# Reading a minibinder's interface with an ArsR family regulator

The surface in question belonged to an ArsR family transcriptional regulator. It was mostly helical, a stretch of alanines, leucines and isoleucines from both ends of the chain, bordered by polar side chains. A 74-residue minibinder covered it with its first and third helices.

Target sequence: MDRQTAEQLAKLLKAVADPARLQLLALINSSPGKSACACDLTQPLGLSQPTVSHHLKVLKEAGIVDREQRGTWAWFSINQSRLQQIAQALA

Starting binder: MTPMELLKAWASKEISGAEYARRMEPMLDEVREYSEEEAKKAEEEGDEVAYYIAKGLVFIHALIYILEKDKAEQ

All the structures and binding outcomes here were computed, and none was measured. Each variant carried one edit to the best binder so far, which we will call the template.

## 1. Val49Asp

We begin on helix 3, where the binder's Val49 rested against the target's Ala6 and Glu7. After Val49Asp, predicted affinity was lower. The binder no longer had a reliable placement, perhaps because aspartate put a negative charge beside that glutamate.

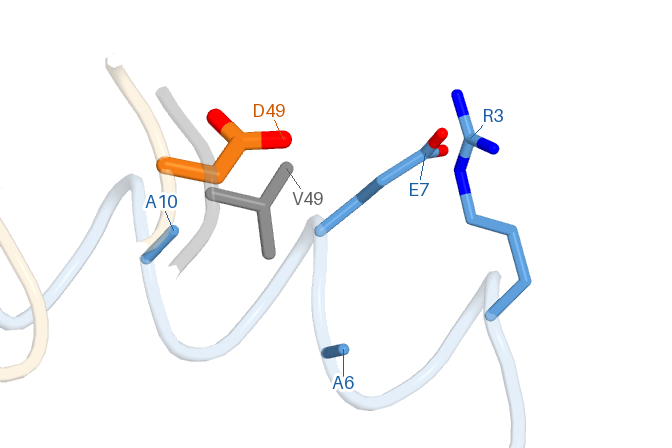
Val49Asp, with the old side chain in gray, the new one in orange, and target residues Arg3, Ala6, Glu7 and Ala10 in blue. Only one of the repeated predictions is pictured each time, with dashes for its possible hydrogen bonds; some don't hold up in repeat predictions, and the text doesn't count them.

## 2. Tyr52Phe

One turn along, Tyr52Phe removed the hydroxyl from a ring lying on the target's Ala10 and Lys14. Under this variant, the modelled interaction was disfavoured, and the docking became uncertain. The hydroxyl may have suited the polar surroundings of the lysine, although no hydrogen bond had been evident.

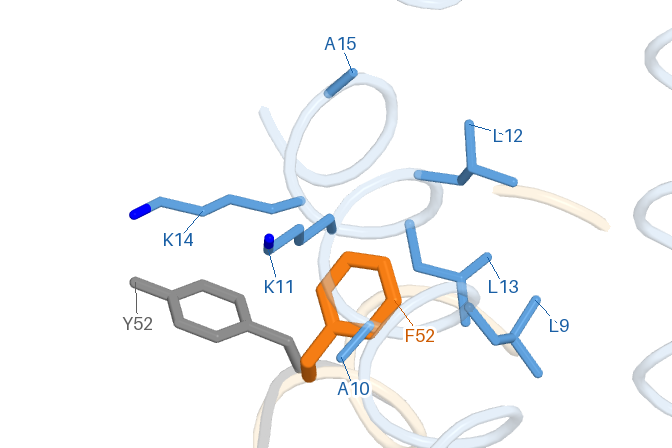
Tyr52Phe overlaid on the template's pose, with target residues Leu9 through Ala15.

## 3. Asp70His

Near the end of helix 3, Asp70His replaced a hydrogen-bond partner of the target's Asn29. The edit weakened predicted binding. No dependable complex emerged, and a bulkier, largely neutral ring was plausibly a poor substitute for the carboxylate.

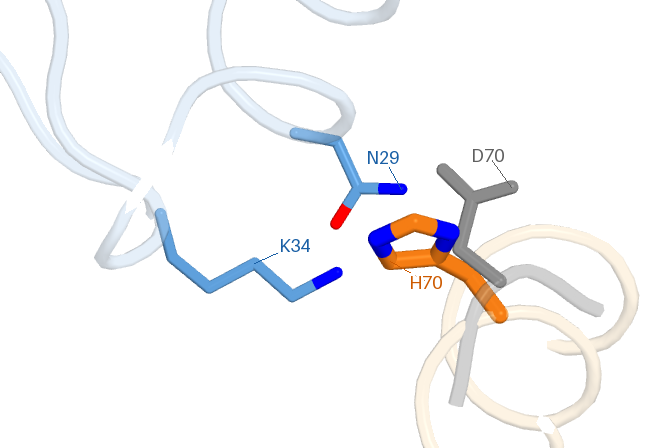
Asp70His beside target residues Asn29 and Lys34.

## 4. Leu67Ala

The binder's Leu67 reached the target's Asn29 and Ile78. Computed binding, given Leu67Ala, dropped. The pose was left in doubt, possibly because a lone methyl group could not fill the space that leucine had occupied.

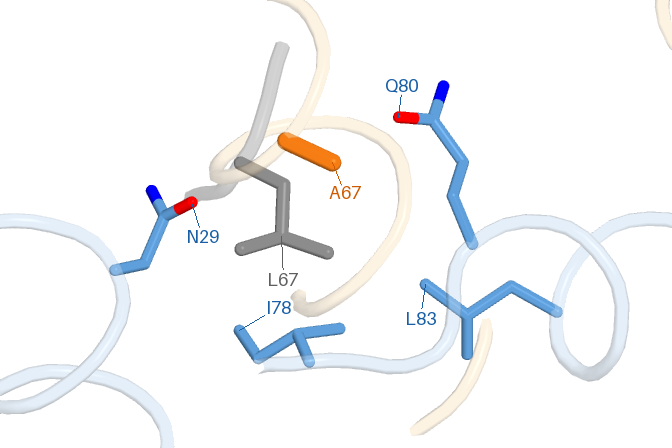
Leu67Ala with target residues Asn29, Ile78, Gln80 and Leu83.

## 5. Trp10Tyr

Over on helix 1, Trp10 covered the target's Gln84 and Ala87. With Trp10Tyr applied, binding was expected to go down. The model could not place the binder with confidence, and the smaller, more polar ring may have covered that patch less well.

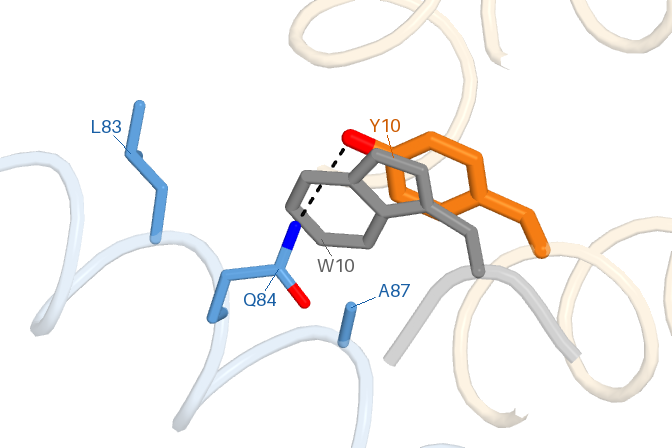
Trp10Tyr with target residues Leu83, Gln84 and Ala87.

## 6. Ile66Phe

Back on helix 3, Ile66 sat against the target's Ala26. Per the model, Ile66Phe lowered affinity. There was no trustworthy pose to inspect, but a rigid aromatic ring may have been too large so close to the target's helix.

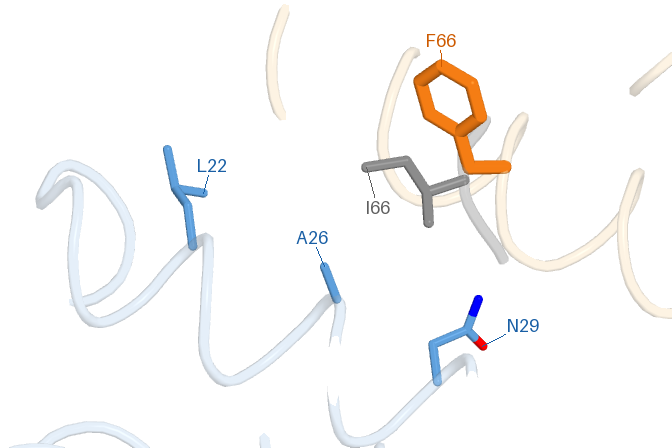
Ile66Phe with target residues Leu22, Ala26 and Asn29.

## 7. Leu67Ile

Leu67Ile revisited the leucine touching the target's Asn29 and Ile78, keeping its volume and moving its branch point toward the backbone. After this edit, predicted affinity was far higher, and the variant became the template.

Ile67 still leaned on the target's Ile78, but no longer on Asn29. Taken with the alanine result, this suggested that the site needed hydrophobic bulk of a particular shape. The contacts alone did not explain so large a gain.

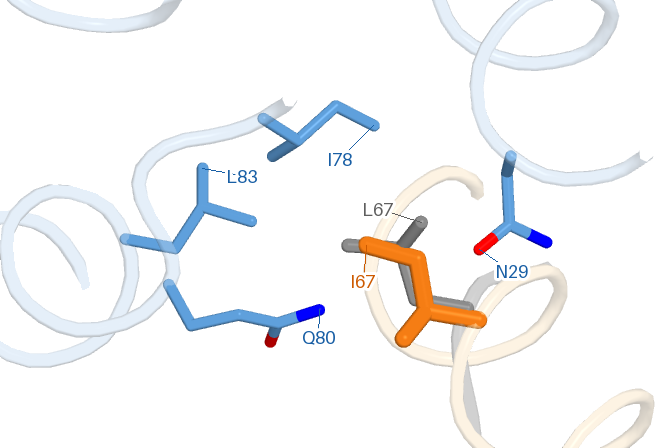
Leu67Ile with target residues Asn29, Ile78, Gln80 and Leu83.

## 8. Ala62Tyr

Ala62, also on helix 3, only grazed the target's Leu22. Under the Ala62Tyr variant, the modelled interaction was essentially unaffected, so the template kept alanine.

The tyrosine settled against Leu22. Elsewhere, the binder's Leu57 gained contact with the target's Leu90, while the binder's Ile53 lost the target's Leu9. These shifts may have cancelled out.

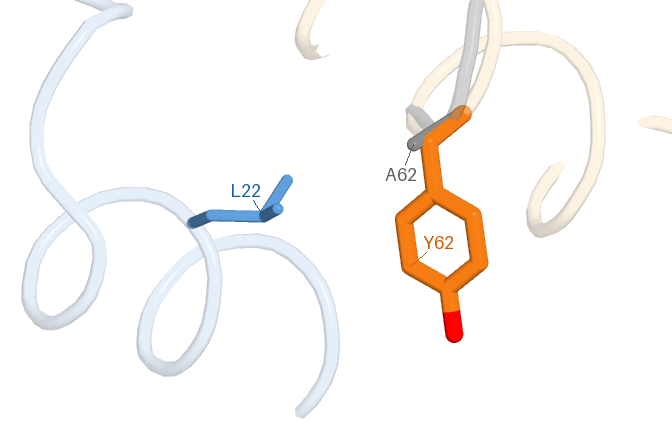
Ala62Tyr beside target residue Leu22.

## 9. Leu63Glu

Next door, the binder's Leu63 nestled among the target's Leu22, Leu25 and Leu83. Leu63Glu greatly weakened predicted binding and left no convincing docked arrangement. The likely cost was burying a charge, since glutamate would have had to shed water among leucines that offered no polar partner in return.

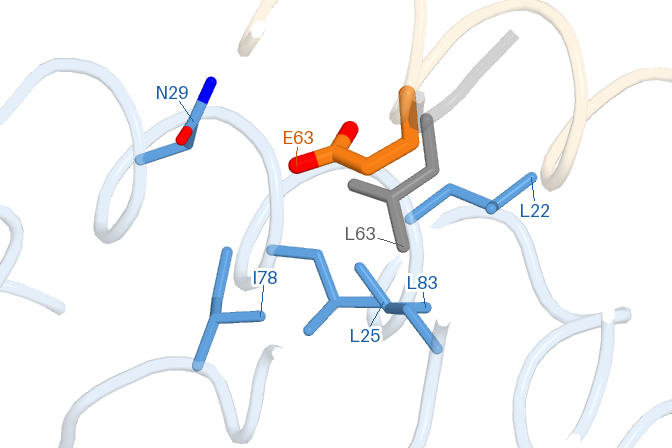
Leu63Glu with target residues Leu22, Leu25, Asn29, Ile78 and Leu83.

## 10. Ile64Leu

Ile64 of helix 3 made only glancing contact with the target's Ala87. Computed binding, given Ile64Leu, dropped sharply, and the binder's position became unreliable.

So light a contact hardly accounted for that. Isoleucine may instead have helped the binder's own helices fit together. Notice that leucine had now fared much worse than isoleucine at two positions, despite having the same atoms.

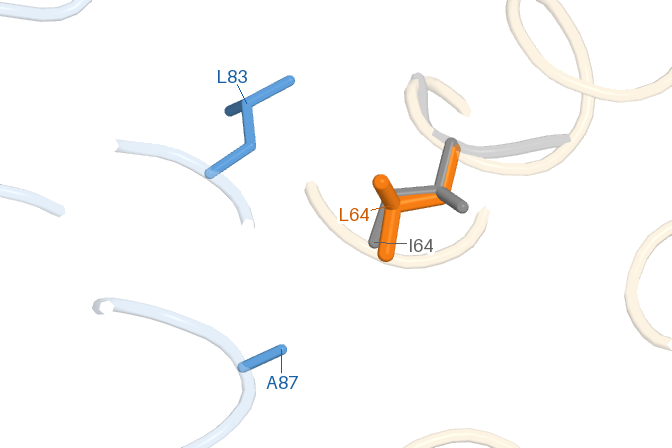
Ile64Leu with target residues Leu83 and Ala87.

## 11. Ser12Asn

On helix 1, Ser12 had no consistent contact with the target. With Ser12Asn applied, binding was predicted to go up, and the edit joined Leu67Ile in the template.

Asn12 formed a hydrogen bond to the target's Gln88, which the backbone of the binder's Ala11 had engaged from the start. The longer amide side chain probably spanned a gap that serine could not.

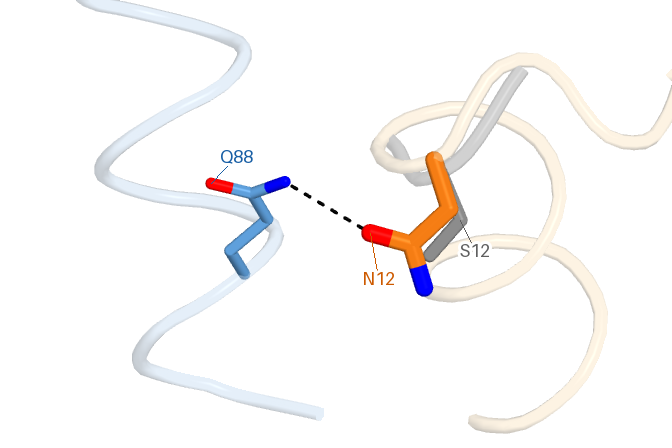
Ser12Asn beside target residue Gln88.

## 12. Tyr52Ile

Tyr52Ile swapped the ring lying on the target's Ala10 and Lys14 for a shorter, branched side chain. Per the model, it lowered affinity greatly, and no clear binding mode remained. Since phenylalanine had also lost ground here, both tyrosine's reach and its polar tip may have mattered.

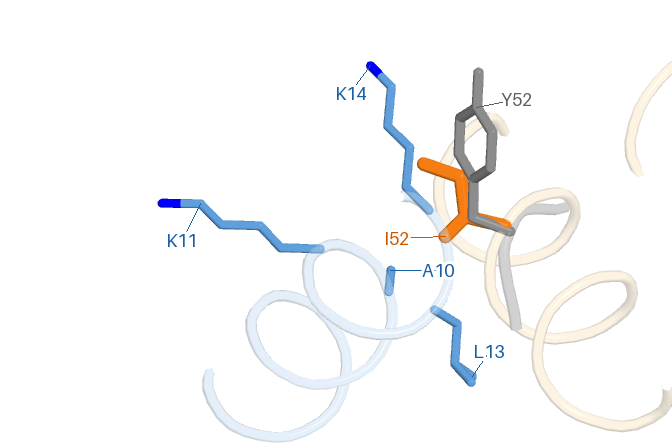
Tyr52Ile overlaid on the template's pose, with target residues Ala10, Lys11, Leu13 and Lys14.

## 13. Val58Tyr

Val58 lay on helix 3 without any lasting contact with the target. After Val58Tyr, predicted affinity was higher, and this edit was carried forward too.

The tyrosine made no stable target contact either. However, the binder's Lys55 now met the target's Ala17, and the binder's Ile66 reached the target's Leu22. The benefit therefore seemed indirect, perhaps a small adjustment in how helix 3 was seated.

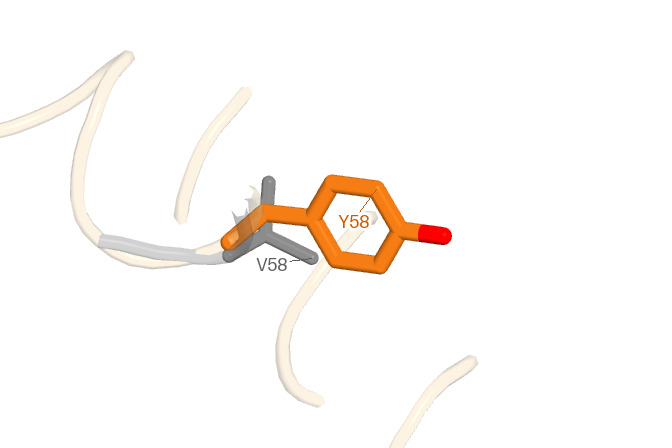
Val58Tyr, with no target residue near enough to be drawn.

## 14. Leu7Tyr

Leu7 of helix 1 pressed against the target's Ala87 and Leu90. Under the Leu7Tyr variant, the modelled interaction was strongly disfavoured.

Tyrosine touched the same residues, so the contacts did not explain the loss. Its larger ring may have strained the fit, or its hydroxyl may have been stranded in nonpolar surroundings.

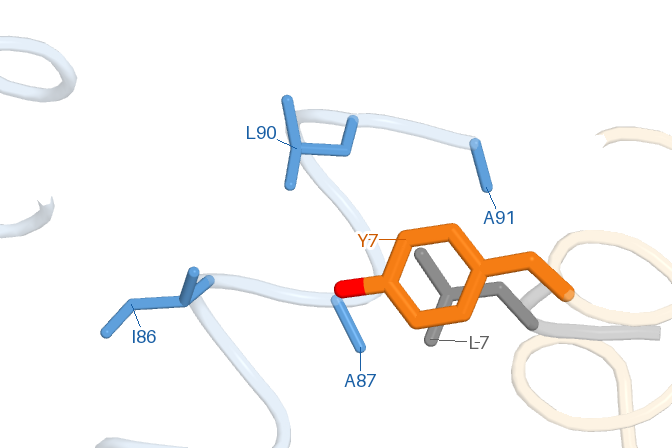
Leu7Tyr with target residues Ile86, Ala87, Leu90 and Ala91.

## 15. Val49Thr

In this template, the binder's Val49 touched the target's Arg3, Ala6, Glu7 and Ala10. Val49Thr left predicted binding about unchanged, and valine stayed.

Threonine kept those contacts and added a hydrogen bond to Arg3, which may only have repaid the cost of taking its hydroxyl out of water. Unlike aspartate, it preserved valine's shape and neutrality, a likely reason it was tolerated.

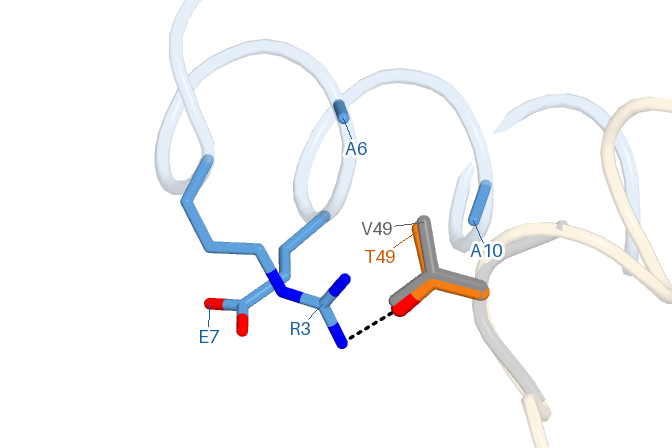
Val49Thr with target residues Arg3, Ala6, Glu7 and Ala10.

## 16. Leu7Val

Leu7Val shortened the side chain resting on the target's Ala87 and Leu90. Computed binding, given this edit, dropped.

Valine merely brushed Ala87 and no longer reached Leu90. That target leucine also lost the binder's Ile60, while gaining the binder's Leu57. With valine apparently too short and tyrosine perhaps too bulky, leucine looked the closest fit of the three.

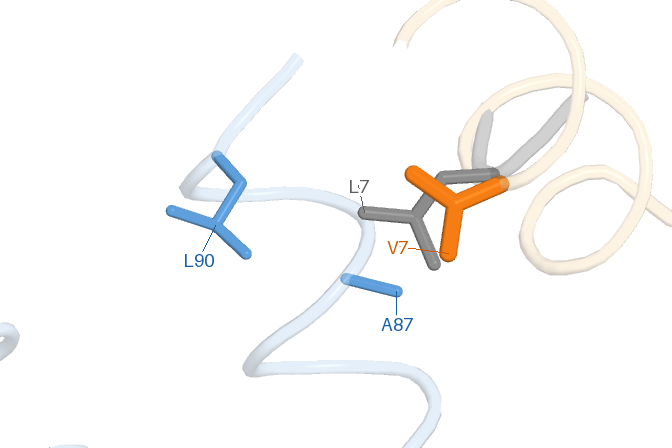
Leu7Val with target residues Ala87 and Leu90.

## What the predictions favoured

The best design overall was variant 13, which combined Leu67Ile, Ser12Asn and Val58Tyr. It was predicted to bind far better than the start, with a confidently modelled interface.

Final binder: MTPMELLKAWANKEISGAEYARRMEPMLDEVREYSEEEAKKAEEEGDEVAYYIAKGLYFIHALIYIIEKDKAEQ

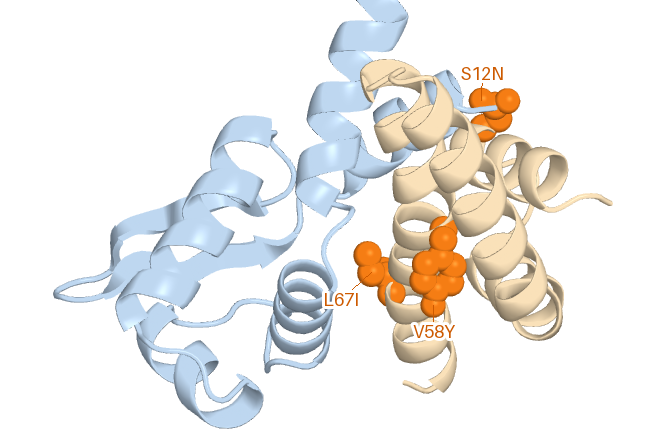
The whole final complex, with the target in pale blue, the binder in pale orange and the side chains that differ from the start as orange spheres.

So what did this target want? The predictions favoured a hydrophobic stripe along the binder's third helix, with Leu63 among the target's leucines and isoleucine at position 67 against the target's Ile78. The binder's Ile53, Phe59, Ile60 and Ile66 completed the stripe, although the first three were never varied. On helix 1, they favoured leucine at position 7 and tryptophan at position 10, flanking the target's Ala87.

Around the rim, they favoured a small, neutral, branched residue at binder position 49, tyrosine at 52 and aspartate at 70, which ended in a salt bridge with the target's Lys34. Asparagine helped at binder position 12, though its hydrogen bond was not among the final design's main contacts. The binder's Tyr58 and Ile64 mattered despite little or no direct contact.

The changes to avoid, by these predictions, were a negative charge in the target's leucine cluster or beside its Glu7, aromatic rings at binder positions 7 and 66, and shorter side chains at 7 and 67. Even where the chemistry stayed the same, the modelled interface was particular about shape.